Side-chain swaps in a minibinder against a heme NO-binding domain

A histidine on the target's N-terminal helix marked this site, with acidic side chains from the binder gathered around it. The target was a heme NO-binding domain-containing protein from Cystobacterineae, and the binder a helical miniprotein of 74 residues. All structures and binding effects described here were computed, not measured.

Target sequence: MHGVIFHVLRNHAQALLGPRGWESVQDAAGLPRRVYLAFKDYPDAEVCALVDAMAKLTGRQRHRVLEELGERLGPSLLRTYGVLVEPNWTVLDMVEHMERLSEQVRRDGPRRPPGVVCQRVRRDMVRVSYCSPRKLCGLGIGTIRGLAQHLGQDVVVREHRCMHQGAPTCELEVSQRS

Starting binder sequence: GRSERKRRKALALLANIRAEDREELEKLLREDEEALEEAMRYYVEVVAKYDGLSEEERRELARRIREVRRELRQ

This is the structural model for those sequences.
Amino acid sequence: MHGVIFHVLRNHAQALLGPRGWESVQDAAGLPRRVYLAFKDYPDAEVCALVDAMAKLTGRQRHRVLEELGERLGPSLLRTYGVLVEPNWTVLDMVEHMERLSEQVRRDGPRRPPGVVCQRVRRDMVRVSYCSPRKLCGLGIGTIRGLAQHLGQDVVVREHRCMHQGAPTCELEVSQRS
Amino acid sequence: GRSERKRRKALALLANIRAEDREELEKLLREDEEALEEAMRYYVEVVAKYDGLSEEERRELARRIREVRRELRQ
């Protein structure tokens, strides 16, 4: 997972649990109180453990925690990496090119093969297919919604298929209303 | 045109990286200077991805990365 998500995790933990919330979540996850750097990659298992701990400490459903984190993550990614997108891109343009954008900033050894396939199926729709064996679909859904909200664009995210409901992959349809 | 545009994007990305990691870098400066040095080396590698920069553009970028290191140590 990209290091920016851990900054978002920290900020969300502090918002929900107070000034010591981040430390409480790290301790409950059984992780060291390490410092996460924005452009380093960290194991997916660390994100999962921190999300599970946050869900437990706050009494929220895990999927809801992921969507809330995504809603914060969208604006944070745009703030950090917005220089790499074209100024006239919509949220759909960003989603369509998401894998290419993420590769431009990666420096640690070979990334895992992309688990994300983004296909522009109409002028106003992008279909996103991805494998999320750790049930991280809510993070992607929240990120797209957070970008749309931040940019004031009327975007609808529809979950077509979900792995944690028995499907082989997660599939999203992302559409822009006129 | 293209080289200048790439240089501007690289410098802007470096500024955004520093802003995003500011609290983390300040904490490392206080608690783990070795980890701070590793972080600064990592930023050099991220910015060096901008292939096609002239030698002069690369020197300016390296100088700005050194300035970021010096600024954090103050």

At the start, E20, D21 and E24 on the binder's first helix hydrogen-bonded to that histidine, H7. Earlier turns of the helix lay along target T80, Y81 and V83, while the second helix covered a target loop bearing F39. Each mutant was made from the incumbent, the best design so far, and compared with it. Swaps always refer to binder residues.

Predicted binding with Y50E worsened sharply. Y50, on the second helix, had only grazed target L84, yet the mutant could not be placed reliably on the target. So slight a contact hardly explains the loss, though a carboxylate may be costly beside that nonpolar patch.

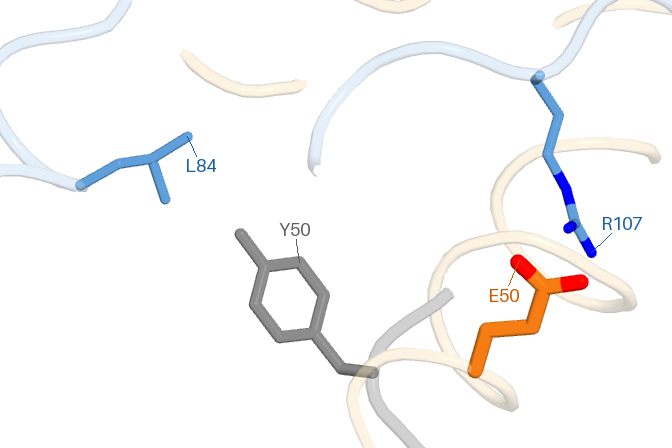
Y50E laid onto the earlier pose, with the old side chain in gray, the new one in orange, and target L84 and R107 in blue. In every panel, a dashed line is a polar contact in that particular model; the discussion ignores those that don't recur across predictions.

V46F was tried, and modelled binding held about steady. Valine and phenylalanine at this second-helix position both rested against target F39. The larger side chain found no new partner, and the starting design remained the incumbent.

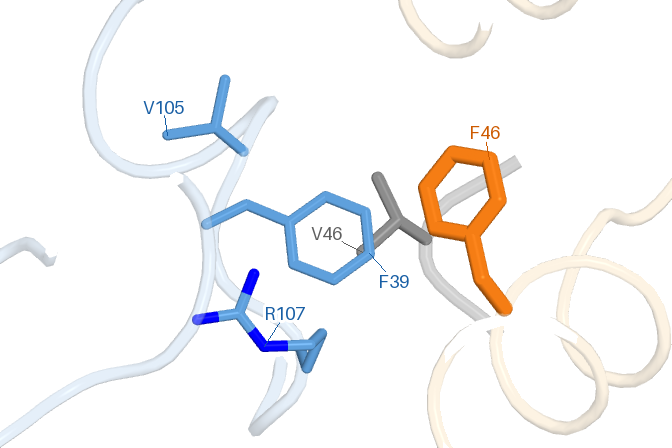
V46F with target F39, V105 and R107.

The K9I/E24Q/K49R mutant, set against the incumbent, was predicted to be a weaker binder. Binder K9 had leaned on target V83, and K49 had lain against target R107 while hydrogen-bonding to the R106 backbone. Binder E24 had met target H7 and V35 and formed a salt bridge with R10. The mutant's placement was uncertain. Glutamine cannot keep that salt bridge, which made E24Q a plausible culprit, but the swaps were not separated.

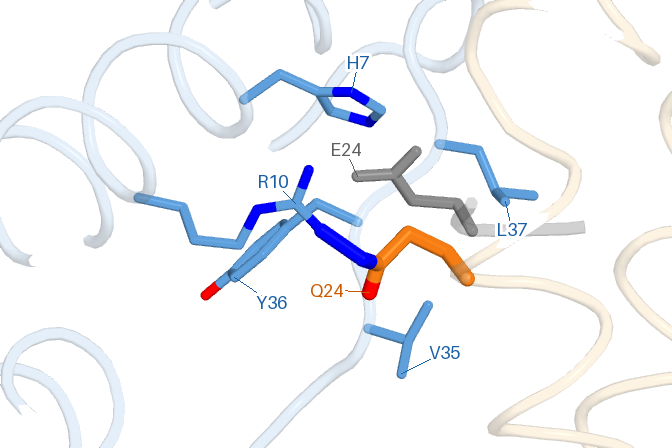
E24Q with target H7, R10, V35, Y36 and L37.

Computed binding with D21G fell steeply. The first-helix aspartate had nestled against target L37 and A38, hydrogen-bonding to H7 and to the A38 backbone. Glycine gave no dependable complex, probably because it offers no side chain for those bonds and also tends to loosen a helix.

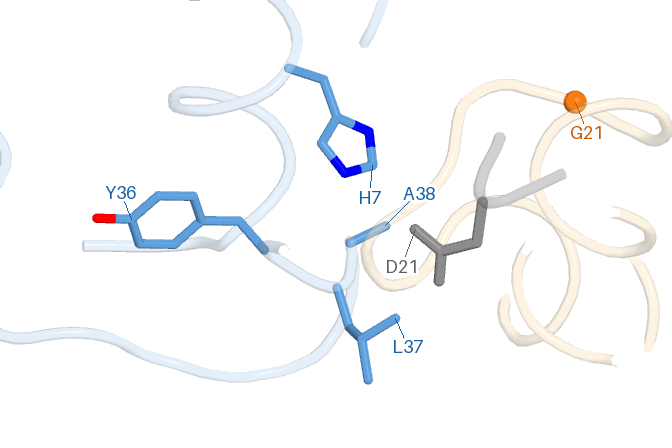
D21G laid onto the earlier pose, with target H7, Y36, L37 and A38.

When I17T was tried, binding dropped in the model. I17, on the first helix, had sat against the ring of target F39, and with threonine the binding mode became unclear. A smaller, more polar side chain presumably suited that aromatic surface less well.

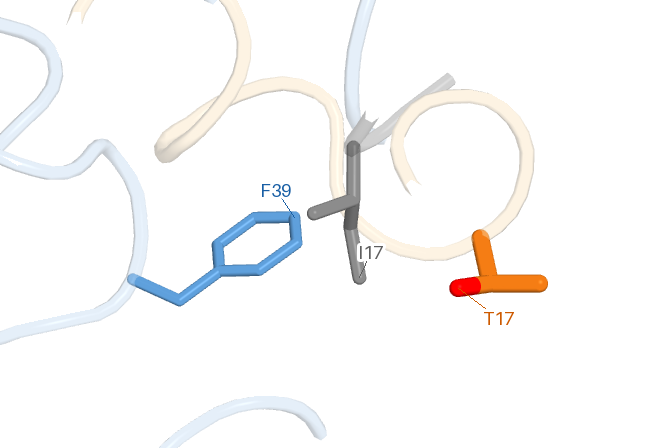
I17T laid onto the earlier pose, beside target F39.

The R18V/V46F/D51F mutant was predicted to be a far stronger binder, and it became the incumbent. Binder position 18 made no lasting target contact before or after. F46 kept target F39 and reached V105, while F51 settled against target L84, where the aspartate had held nothing steadily. The backbone of binder E20 also gained a hydrogen bond to target H7.

A broader nonpolar face on the second helix was a reasonable explanation. Since V46F alone had changed little, the gain apparently needed one or both of the other swaps, perhaps acting together with it.

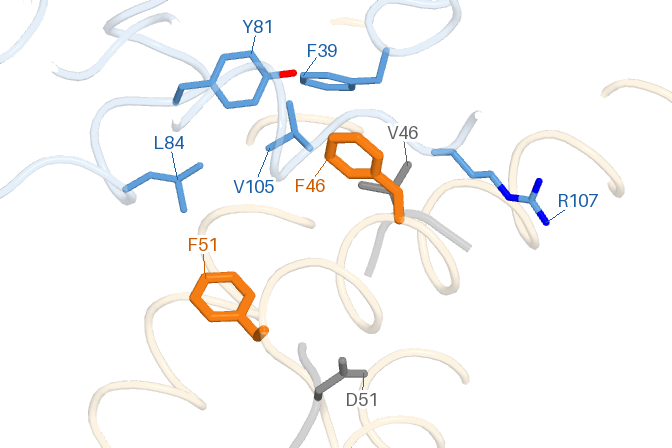
V46F and D51F with target F39, Y81, L84, V105 and R107.

Expected binding with E20A/D21I/A39Y worsened greatly. Binder E20 had hydrogen-bonded to target H7 and paired with R79, D21 had bonded to the target's A38 backbone, and A39 on the second helix had just brushed target L37. No convincing complex emerged. Stripping both carboxylates from their polar partners seemed the likeliest cause, in keeping with D21G, although crowding by the new tyrosine could not be excluded.

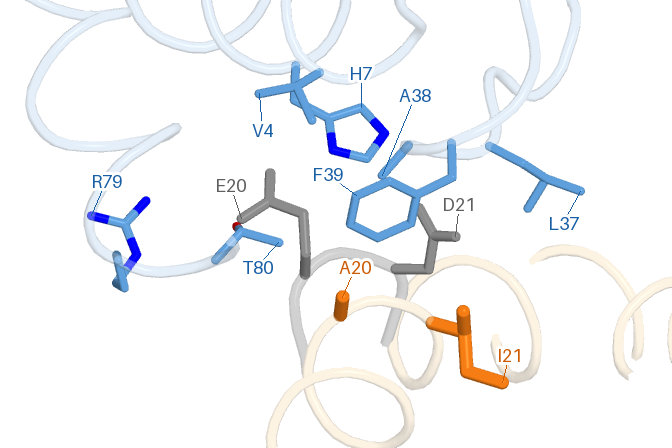
E20A and D21I laid onto the earlier pose, with target H7, L37, A38 and R79 among the surrounding residues.

I17L was tried, and modelled binding rose, making this mutant the incumbent. Isoleucine had contacted target F39, whereas leucine spanned both F39 and Y81. The two side chains are the same size, but leucine branches farther from the backbone, which may have let it fit between the rings. Elsewhere, binder Y42 lost its contact with target K40.

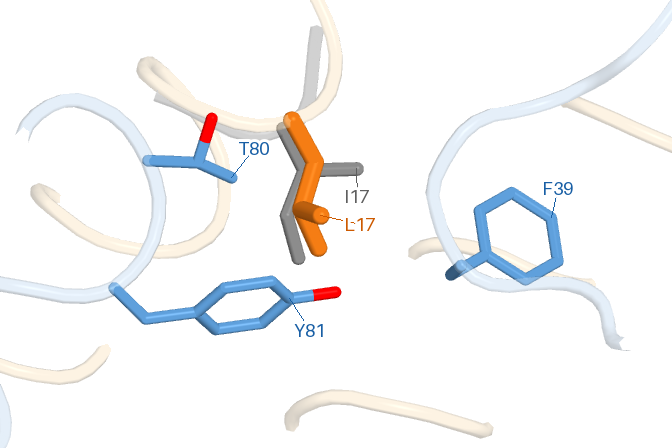
I17L with target F39, T80 and Y81.

Against that incumbent, the L17R mutant was a much weaker binder by prediction. Arginine still lay along target F39 and even hydrogen-bonded to Y81, but binder E20 lost its packing against target H7, and binder F46 came away from F39. A long, charged side chain in this aromatic cluster apparently disturbed its neighbours more than a hydrogen bond could repay. Leucine stayed.

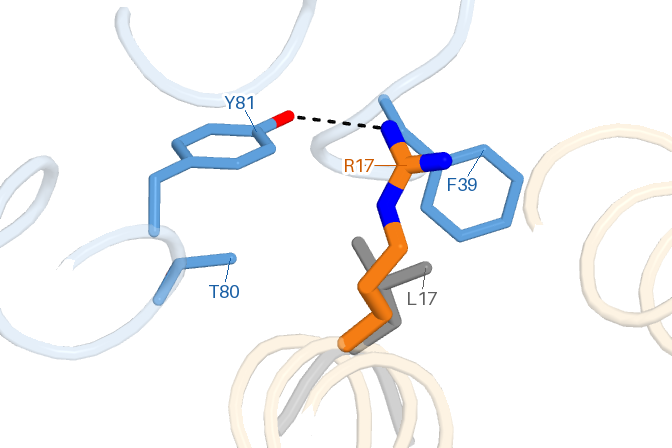
L17R with target F39, T80 and Y81.

Predicted binding with K49A held. In the incumbent, this second-helix lysine had no stable partner on the target, and alanine merely skimmed target R107. There seemed to be little to lose here, and the swap was not carried forward.

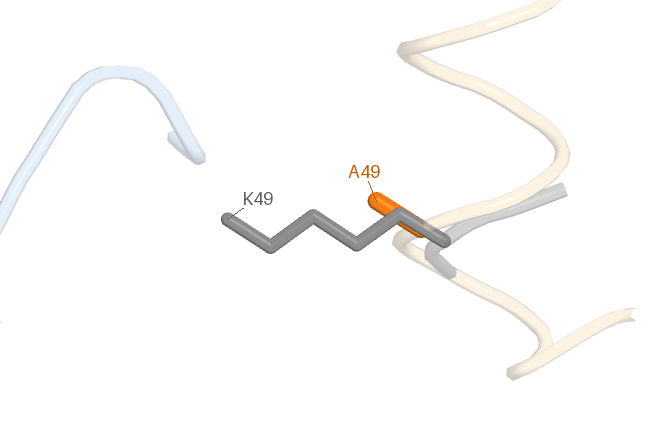
K49A, with no target residue near enough to be drawn.

L13T/K27M/F51I was tried, and computed binding stayed about level. Binder L13 had contacted target Y81 and L84, and F51 had contacted L84; both replacements met target V83 instead. M27 rested on target V35 as the lysine had. Binder N16 let go of target T80, while E20 left target A38, picked up V4 and T80, and hydrogen-bonded to the latter. Gains and losses may have cancelled in this rearranged interface, and the incumbent stood.

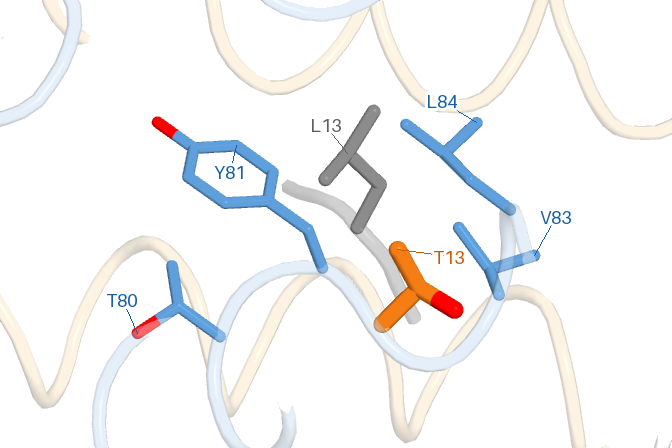
L13T with target T80, Y81, V83 and L84.

The mutant carrying F51I alone was a weaker predicted binder than the incumbent. Isoleucine scarcely reached target L84, which the phenylalanine ring had covered, and a new contact between binder E20 and target V4 did not make up the difference. This suggested that the ring's reach mattered, and that the accompanying swaps in the previous mutant had compensated for its loss.

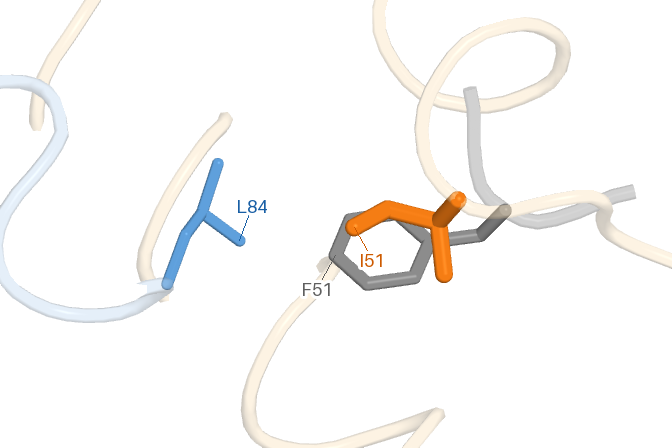
F51I beside target L84.

Modelled binding with Y42G improved, and this mutant took over as incumbent. The second-helix tyrosine had lain against target F39 and R107, whereas glycine only grazed F39. Meanwhile binder L17 gained contacts with target A38 and T80. Glycine is usually a poor choice in a helix, so the lost side chain itself explained little; removing its bulk may have let the first helix seat more closely.

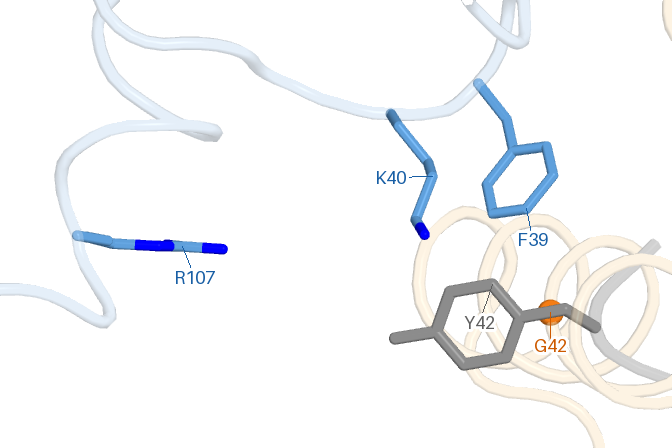
Y42G with target F39, K40 and R107.

When K9L was tried, binding held steady in the model. Leucine leaned on target V83 just as lysine had, presumably because the hydrocarbon stem of lysine already supplied what this contact needed. The incumbent kept K9.

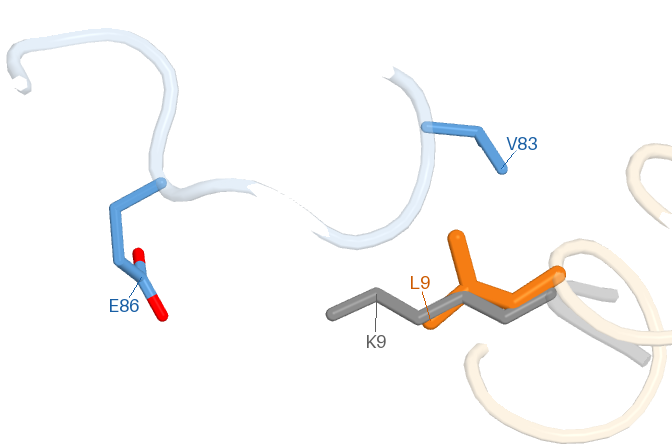
K9L with target V83 and E86.

The N16D/G42E/R58F mutant was computed to be about equivalent to the incumbent as a binder, and was not kept. On the first helix, D16 gave up the asparagine's hydrogen bond to the target's T80 backbone and only brushed R79 and T80. E42 lay against target F39 and formed a salt bridge with K40, while position 58, on the third helix, had no steady target partner either way.

Elsewhere, binder L13 gained target V83, E20 gained target T80, and K27 hydrogen-bonded to the target's R33 backbone, but L17 lost target A38 and T80. The new interactions seemed only to replace those surrendered.

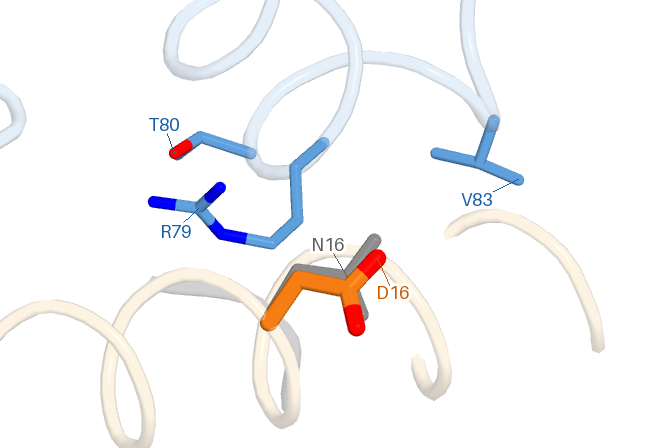
N16D from the combined mutant, with target R79, T80 and V83.

Predicted binding with N16D alone also held, leaving the incumbent in place. Aspartate stayed against target T80 but lost the backbone hydrogen bond, as expected for a side chain lacking the amide donor. Binder E20 now lay against T80 and hydrogen-bonded to it, L13 gained target V83, and L17 again lost target A38 and T80. The neighbours could apparently cover for N16.

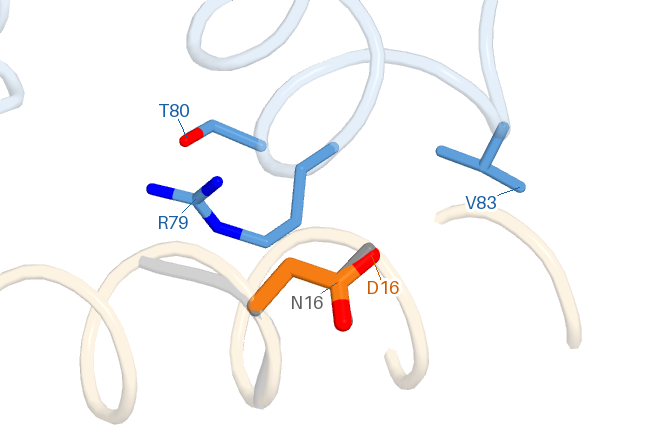
N16D as a single swap, with target R79, T80 and V83.

The best design overall therefore carried I17L/R18V/Y42G/V46F/D51F. It was predicted to bind far better than the start, with a confidently modelled interface.

Final binder sequence: GRSERKRRKALALLANLVAEDREELEKLLREDEEALEEAMRGYVEFVAKYFGLSEEERRELARRIREVRRELRQ

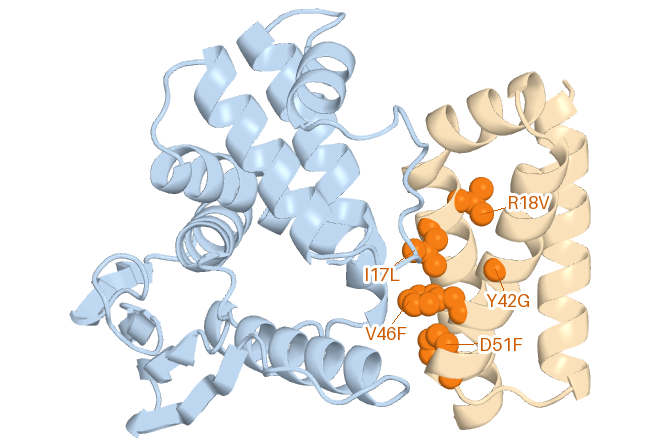
The whole final complex, with the target in pale blue, the binder in pale orange, and side chains that differ from the start as orange spheres.

Taken together, the predictions favored a binder with an acidic cluster beside a well-fitted nonpolar face. Binder E20, D21 and E24 surrounded target H7, with salt bridges to R79 and R10 and a hydrogen bond to the A38 backbone. Every mutant that removed one of these acids fared worse, although only D21 was tested alone. Between target F39 and Y81, leucine did best at binder position 17, ahead of isoleucine. Target L84 was best served by the aromatic rings of binder Y50 and F51. Binder F46 joined the cluster around F39 and Y81, though it had brought no gain by itself.

At binder position 42 the predictions preferred glycine to bulky tyrosine, and tolerated glutamate in combination with other swaps. Positions 9, 16 and 49 accepted leucine, aspartate and alanine respectively with little change. What they disfavored was a polar or charged side chain at 17, glutamate at 50, isoleucine in place of the ring at 51 without compensating swaps, and the loss of the carboxylates around target H7.